Replacements in a minibinder against sirohydrochlorin cobaltochelatase

The target was sirohydrochlorin cobaltochelatase from Methanobacteriaceae.

Target sequence: MNSKLEKDSQDTGILLIGHGSNLPYNNEVIKTIAEKYIENSGDYPIETGFMQLSKPSIPEAFNKLKEKDVKKVIALPIFLAHGIHTKLDIPTALGLNPQPIENYPVSNVSTSDVVEFDGEIIYLEPLGADDKIVEIIQNRVNKYL

Starting binder sequence: NERRRRLIARLKAQLKELERQLPASEYKLYEIQQEQARIEASEASTEEEKEDVANRKASTQFYIRIAKGLIERVKRRIARAEAQQ

This is the structural model for those sequences.
Amino acid sequence: MNSKLEKDSQDTGILLIGHGSNLPYNNEVIKTIAEKYIENSGDYPIETGFMQLSKPSIPEAFNKLKEKDVKKVIALPIFLAHGIHTKLDIPTALGLNPQPIENYPVSNVSTSDVVEFDGEIIYLEPLGADDKIVEIIQNRVNKYL
Amino acid sequence: NERRRRLIARLKAQLKELERQLPASEYKLYEIQQEQARIEASEASTEEEKEDVANRKASTQFYIRIAKGLIERVKRRIARAEAQQ
Repeated sequence: MNSKLEKDSQDTGILLIGHGSNLPYNNEVIKTIAEKYIENSGDYPIETGFMQLSKPSIPEAFNKLKEKDVKKVIALPIFLAHGIHTKLDIPTALGLNPQPIENYPVSNVSTSDVVEFDGEIIYLEPLGADDKIVEIIQNRVNKYL
Repeated sequence: NERRRRLIARLKAQLKELERQLPASEYKLYEIQQEQARIEASEASTEEEKEDVANRKASTQFYIRIAKGLIERVKRRIARAEAQQ
């Protein structure tokens, strides 16, 4: 007898967004994070997409969520801080409004097909200077102090 | 239906915000162009100053192009959604 208390979670998809690289390292880290999230967080549809170079792209990953008939997508850029990609490239690819940013090398902007989605997209902030990140750094540094 | 109405409302709000922001960016471009002309006319200007203003000009022009494209895309989506009513 399953509860209807999780109805909103069945309508919600999660998109984890990585930078992407022609080397495997970023891809492997982002996908491992997604696997660990699934193990701890239940039955939400989760996809990983990459801003550039790696597959799947942001539109490709988003389309996998649309195939699961979600009505809302929570998109989290797995970046430490804001930059041109989180303020311009990624919002543009999601069909959201980019920020008016000045003074950057235009050649660094990634291009992508643009997602079209009739539901709600919630675009979250990067990870930031979270205390848990400081704990990870301390644990690694302290081994050699 | 209700889902379509919510979509149209979100798209119209998005469009309104883009159309509100775009004139400010276009005015910023005008200011940058005036600054560039002054820098290029000055014998005291450095190459670093010239490169900085060129980057700010290119960045602002790029944003304006993206914003205009998004405006047209959102307008098309609104029209499609309204035609289904």

All structures and outcomes described here were computed rather than measured, and real binding may differ.

(1) The binder replacements R56L, Y63Q, L70I and R77L, all in helix 2, were predicted to impair binding severely, and the starting design remained the running best. In that design, R56 lay against target N103, Y63 covered target P98, Q99 and P100, and L70 touched target N97. R77 formed salt bridges with target E116 and D118. The mutant could not be placed reliably, but losing an aromatic ring over the prolines and positive charge beside the acids may both have contributed.

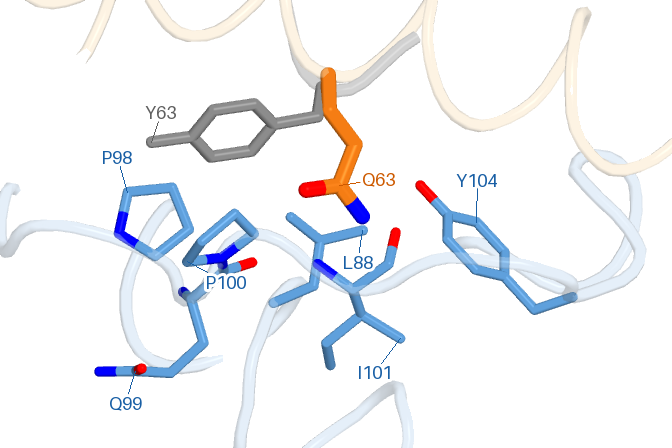
Y63Q overlaid on the earlier pose near target P98, Q99 and P100, with the old side chain gray, the new one orange and target residues blue. Dashes in these pictures mark polar contacts in a single prediction; the text counts only contacts that most of the models share.

(2) With A58Y, S59D and R73L, the modelled interface deteriorated sharply. A58 had only grazed target V106, and R73 had rested on target V114. S59 had sat against target E102 and Y104, hydrogen bonding to the backbone of target N103 and Y104. No dependable pose emerged. An aspartate so near the target glutamate could have been repelled, and tyrosine may have needed more room than alanine left.

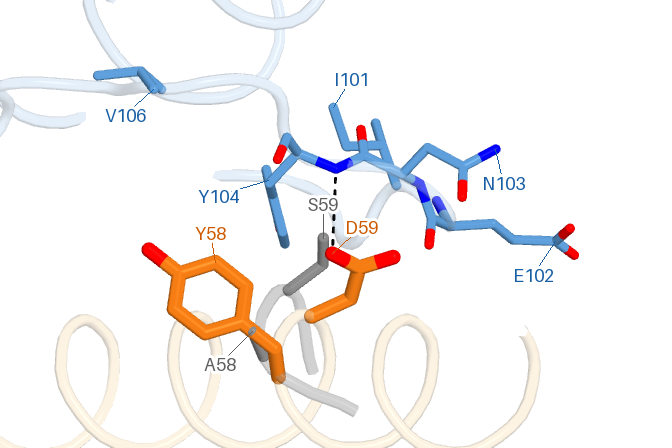
S59D and A58Y beside target E102, N103, Y104 and V106.

(3) The calculation strongly disfavored the mutant carrying L7F, L18A, R73S and R80I. The original side chains had met target D118, N97, V114 and E116, respectively, the last through a salt bridge. The mutant's position on the target was uncertain. Alanine and serine offer less surface for packing and isoleucine cannot pair with an acid, so several losses may have added up.

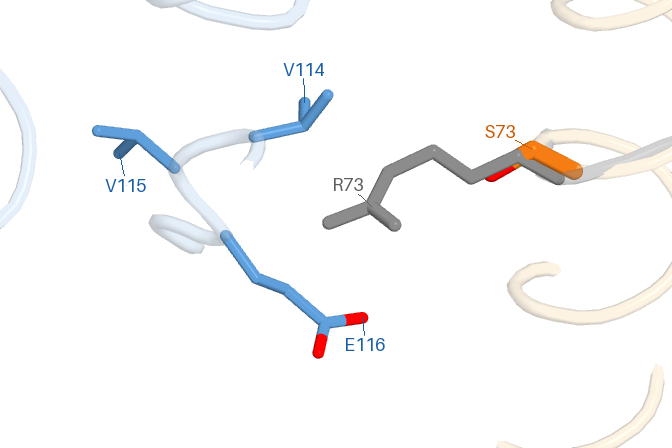
R73S overlaid on the earlier pose near target V114, V115 and E116.

(4) R20A, K28R and E40N together improved predicted binding, and this mutant became the running best. Binder positions 20 and 40 had no persistent target contact before or after. R28 kept the salt bridge that lysine had made with target E102, though not its packing. Elsewhere, binder E17 gained a hydrogen bond to target N97, Q21 reached target P100 and R56 settled against target E102, while S59 and L70 lost some contact. The benefit may have come from this modest reseating, but it could not be assigned to one replacement.

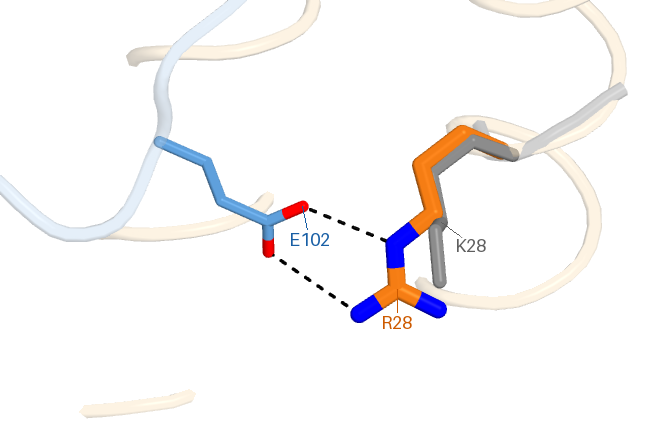
K28R beside target E102.

(5) The helix 2 replacements N55M, T60R, F62H and R73I were predicted to be advantageous and were carried into a new running best. Where asparagine had barely reached, M55 lay along target N103, Y104 and P105. R60 added a salt bridge to target E102 and packed against target P100. H62 gave up the phenylalanine's contact with target L88 but stayed on target V106, met target S107 and hydrogen bonded to the backbone of target V109. I73 remained on target V114 without the arginine's backbone hydrogen bonds. Longer reach and better polar pairing plausibly outweighed the losses, although no replacement was tested alone.

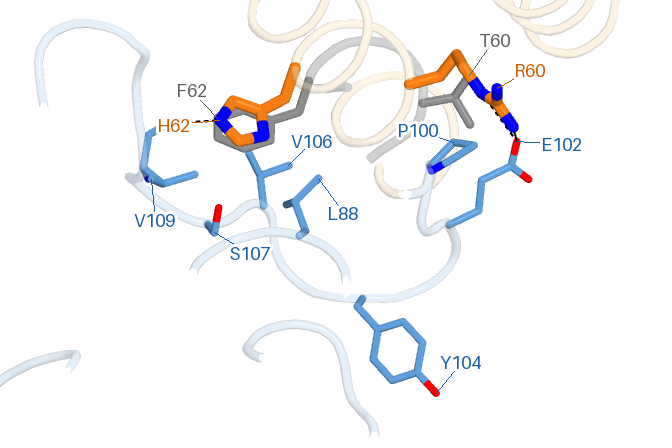
F62H and T60R among target L88, P100, E102, V106, S107 and V109.

(6) Predicted binding was greatly reduced by R4I, E17D, I32L and Q61E, and the mutant had no reliable pose. R4 and Q61 had made no lasting contact, and I32 had only brushed target E102. E17 had hydrogen bonded to target N97, which the shorter aspartate might not reach. R4I and Q61E also made the binder more negative against an acidic site, but the contacts alone did not explain so large an effect.

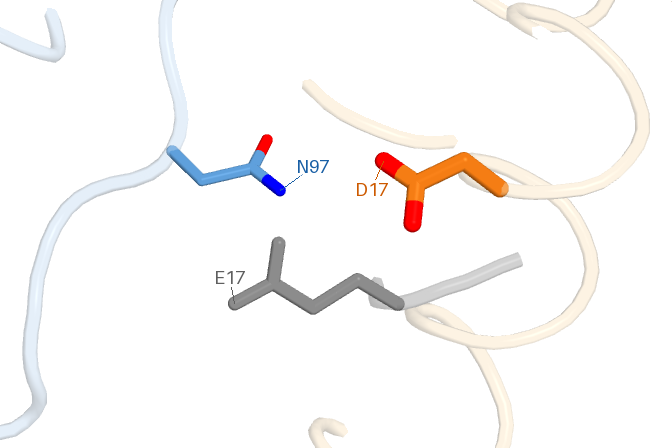
E17D overlaid on the earlier pose near target N97.

(7) The combination of Q14E, Q21K, D52Q and R77P was predicted to be highly damaging. Q14 had hydrogen bonded to target N97 and the backbone of target G95, and R77 to the backbone of target V115, whereas Q21 and D52 had made little or no contact. The binding geometry could not be resolved. Glutamate lacks the amide donor of glutamine, and proline tends to break helices, so either could have been responsible.

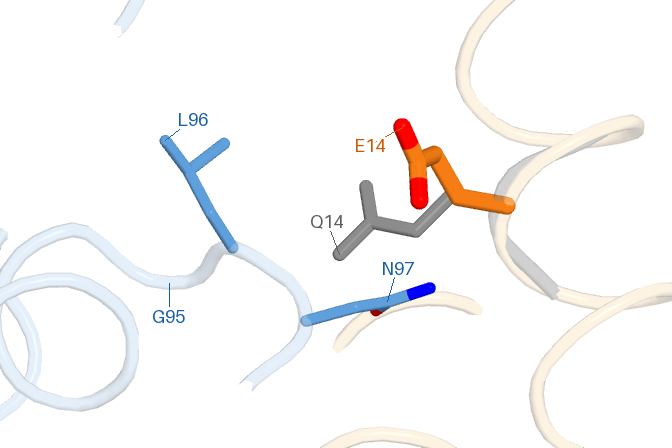
Q14E overlaid on the earlier pose near target G95, L96 and N97.

(8) The modelled interface deteriorated markedly with L18Y, R56F and R80W. Y18 kept the leucine's contact with target N97 and added hydrogen bonds to the backbone of target G95 and L96. However, F56 moved from target E102 to N103, and W80 made no steady contact where arginine had paired with target D118. Binder R3 also lost its salt bridge to target D11. The new hydrogen bonds apparently did not compensate for weaker charge pairing.

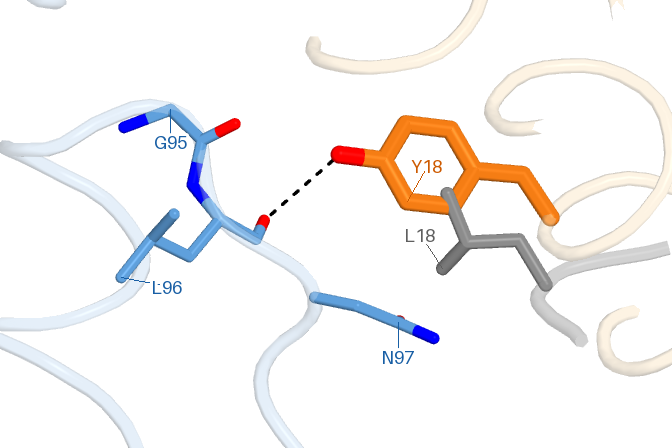
L18Y beside target G95, L96 and N97.

(9) R28A, M55R, L70Y and R77N were strongly disfavored by the calculation, which found no credible pose. These replacements removed the arginine paired with target E102, the methionine on target N103 to P105 and the arginine bonded to the backbone of target V115. L70 had fitted among target G95, P98 and T111, a space that may have been too tight for tyrosine.

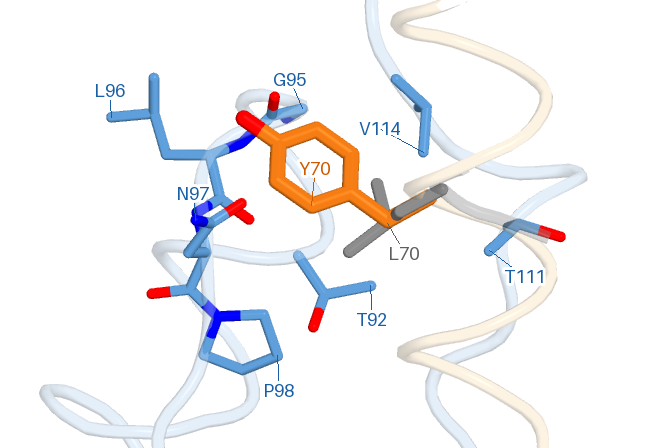
L70Y overlaid on the earlier pose near target G95, P98 and T111.

(10) A mutant with just R28H and R77V was predicted to bind far less well. Its placement was unreliable, leaving only the old contacts as a guide. Histidine is shorter than arginine and mostly uncharged, so it would probably not sustain the salt bridge to target E102. The valine side chain cannot hydrogen bond to the backbone of target V115.

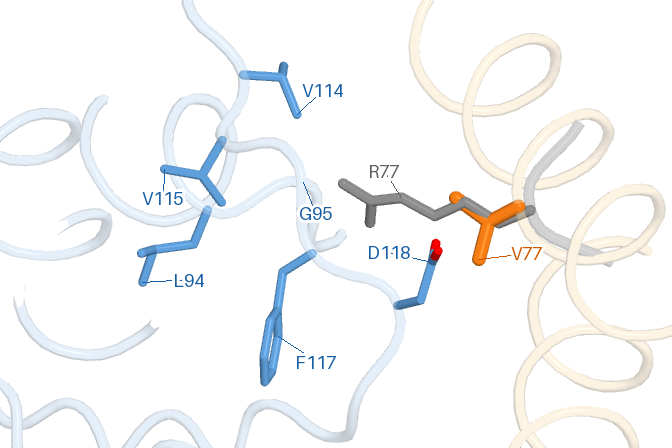
R77V overlaid on the earlier pose near target V114, V115, F117 and D118.

(11) Pairing L7I with R77S also reduced predicted binding steeply. I7 rested on target D118 instead of G119, and S77 lost the hydrogen bond to the backbone of target V115 without finding another partner. Binder R3, R10 and R60 lost contacts with target D11, E120 and P100, respectively. This spread suggested that the replacements had shifted the binder as a whole.

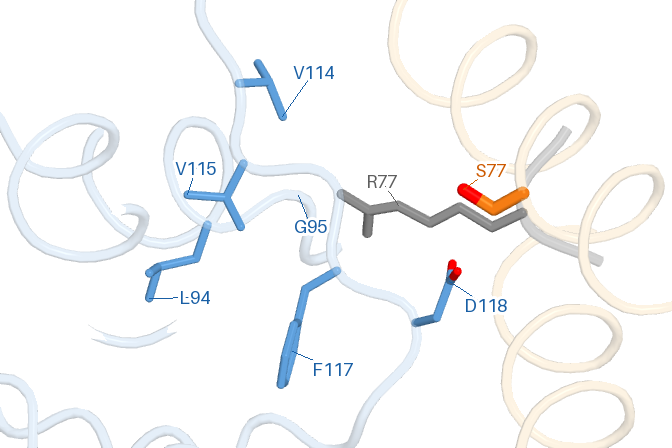
R77S near target V114, V115, F117 and D118.

(12) With R10L and I32L, the modelled interface improved, and the mutant became the running best. L10 still packed against target E120 but could not keep the arginine's salt bridge. Binder R6, one helical turn away, took over that pairing, and R56 gained a salt bridge to target E102. L32, like isoleucine, scarcely touched target E102. An interfacial arginine thus seemed dispensable when a neighbor could supply the charge, although the two replacements were not separated.

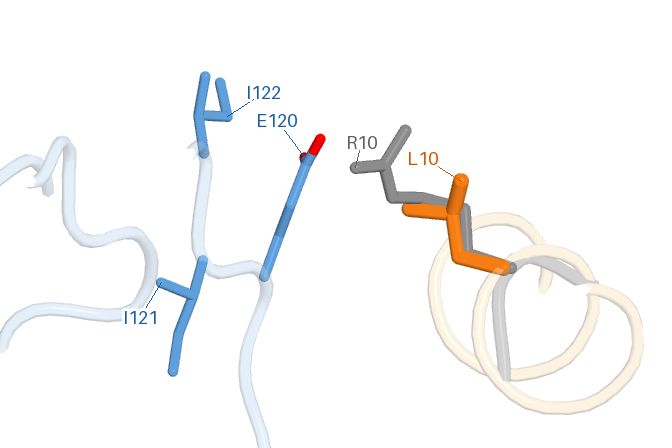
R10L beside target E120, I121 and I122.

(13) M55S and R60N were predicted to impair binding heavily, and no trustworthy pose was obtained. M55 had covered target Y104 and P105, and R60 had formed a salt bridge with target E102. Both positions returned to short, neutral side chains like those of the starting design. The result was consistent with a need for reach or charge here, without showing which mattered more.

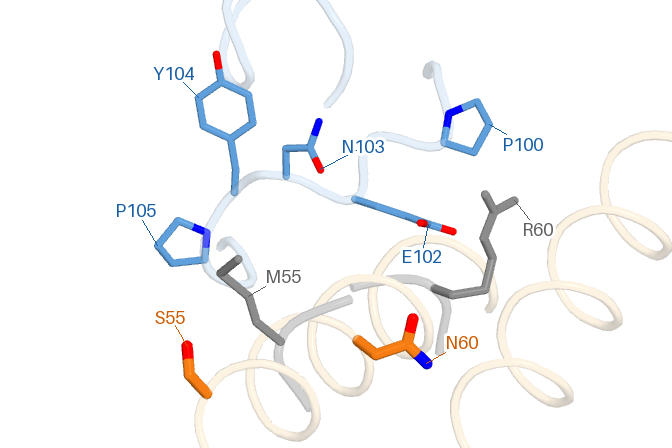
M55S and R60N overlaid on the earlier pose near target E102, Y104 and P105.

(14) Predicted binding fell sharply with R6V, L7P, R28I and R77Y. R6 and R28 had paired with target E120 and E102, L7 had lain on target D118 and G119, and R77 had hydrogen bonded to the backbone of target F117 and G119. The mutant could not be positioned with confidence. Besides the lost positive charges, a proline in helix 1 could have distorted the binder.

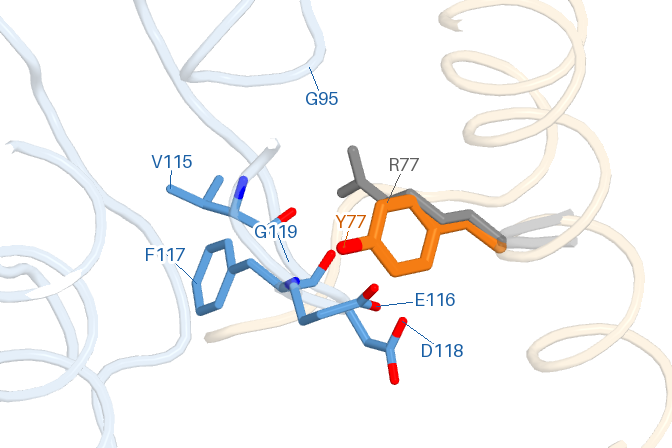
R77Y overlaid on the earlier pose near target F117, D118 and G119.

(15) The set R3Y, Q21F, R28I and M55F was predicted to be very damaging. Y3 exchanged the salt bridge to target D11 for hydrogen bonds to the backbone of target K71 and E120. F21 moved from target P100 to I101, and F55 only grazed target P105 and V106, leaving Y104. Both I28 and the unaltered R56 lost their hold on target E102. A new salt bridge from binder R76 to target E116 apparently did not offset these losses.

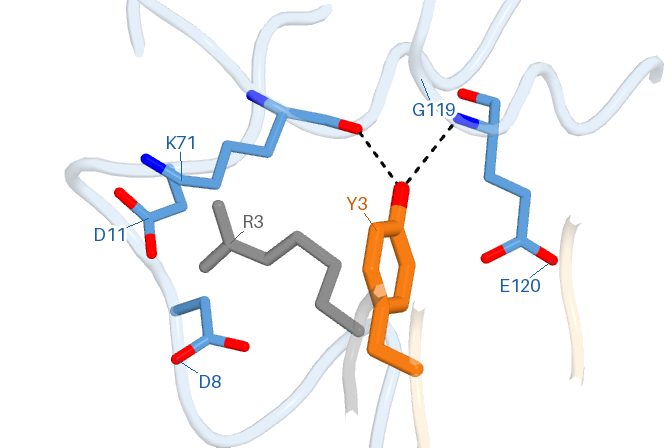
R3Y near target D11, K71 and E120.

(16) The calculation heavily disfavored L7S, H62R and I66V. S7 barely reached target D118, where leucine had covered D118 and G119, and nearby R3 and R6 lost their salt bridges to target D11 and E120. R62 kept a hydrogen bond to the backbone of target S107 but left target V106 and V109 for N108. V66 stayed on target T92 and also met target L88. The losses around binder positions 7 and 62 therefore seemed the likelier causes.

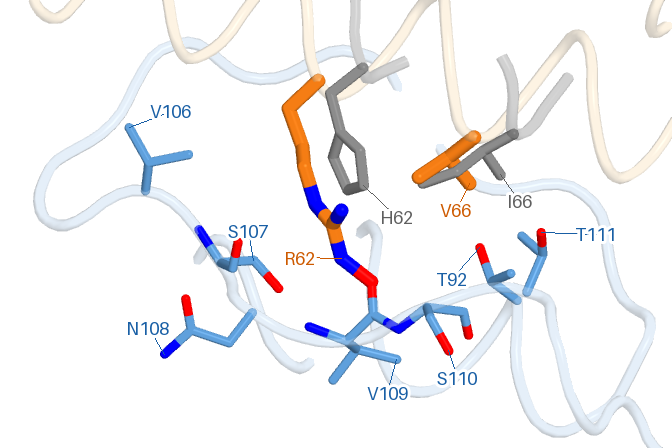
H62R and I66V among target T92, V106, S107, N108 and V109.

(17) I66A combined with R80H caused a large drop in predicted binding and left the pose undetermined. I66 had packed against target T92, where alanine would probably leave a gap. R80 had formed a salt bridge with target D118, which a largely neutral histidine would be unlikely to maintain.

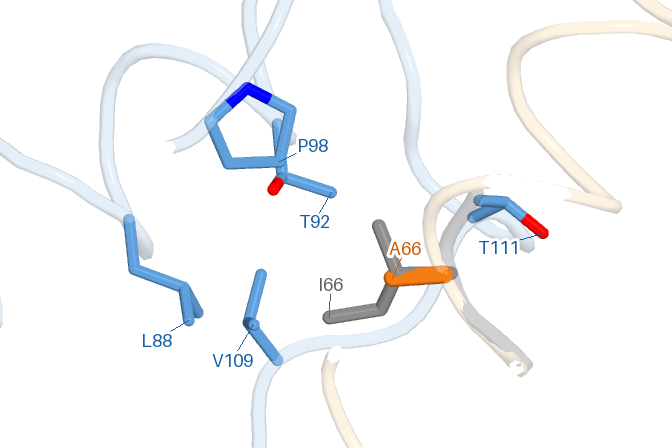
I66A overlaid on the earlier pose near target L88, T92, P98 and V109.

(18) L18V, Q21V, R56N and R80K were predicted to be tolerated, with binding essentially unchanged, and the running best was retained. V18 only brushed target N97, and V21 lost the contact with target P100. N56 gave up the salt bridge to target E102 but hydrogen bonded to both the side chain and backbone of target N103. K80 preserved the salt bridge to target D118. Hydrogen bonding at position 56 and charge at position 80 may have distinguished this mutant from earlier ones altered at those sites.

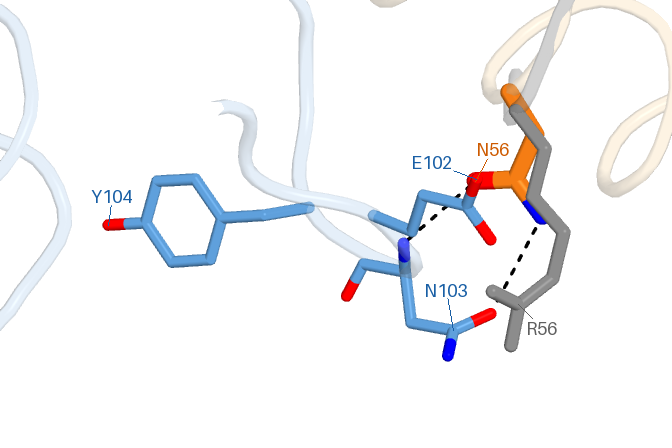
R56N beside target E102, N103 and Y104.

Mutant 12 was the best design overall, with a confidently modelled interface and predicted binding far better than at the start. It carried R10L, R20A, K28R, I32L, E40N, N55M, T60R, F62H and R73I.

Final binder sequence: NERRRRLIALLKAQLKELEAQLPASEYRLYELQQEQARINASEASTEEEKEDVAMRKASRQHYIRIAKGLIEIVKRRIARAEAQQ

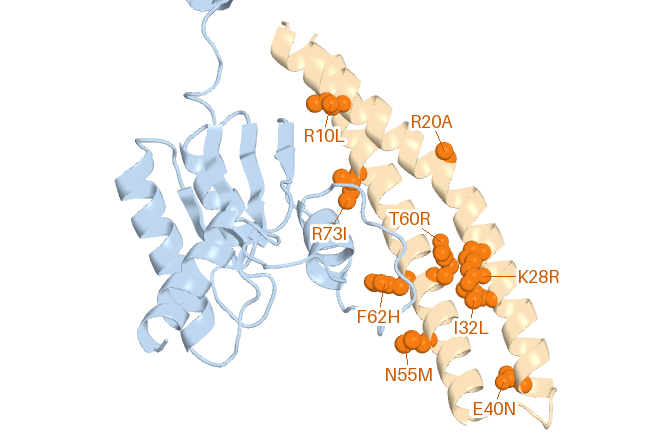
The final complex, with the target pale blue, the binder pale orange and side chains that differ from the start shown as orange spheres.

The predictions favored positive charge facing the target's acids: binder R28 and R60 at target E102, R3 at target D11, R6 at target E120, and arginine or lysine at position 80 for target D118. Binder R77 bonded to the backbone of target F117 and G119, and every mutant lacking it was strongly disfavored. Position 56 accepted arginine or asparagine, both able to hydrogen bond to target N103.

Along the target's long loop, the favored binder had Q14 and E17 bonded to target N97, a small S59 at the backbone of target Y104, and H62 combining packing with hydrogen bonds at target V106, S107 and V109. Packing came from binder M55 on target Y104 and P105, Y63 on target P98 to P100, I66 on target T92, L70 on target G95, P98 and T111, and I73 on target V114. Binder L7 and L10 covered target D118 to E120, while positions 18 and 21 tolerated valine.

Because replacements always came in groups, these preferences remained inferences. The predictions argued against removing a positive charge that no neighbor could supply, adding acids near this acidic surface, placing proline in either helix, trimming packing residues to alanine or serine, and introducing bulky aromatics in place of residues that already fitted.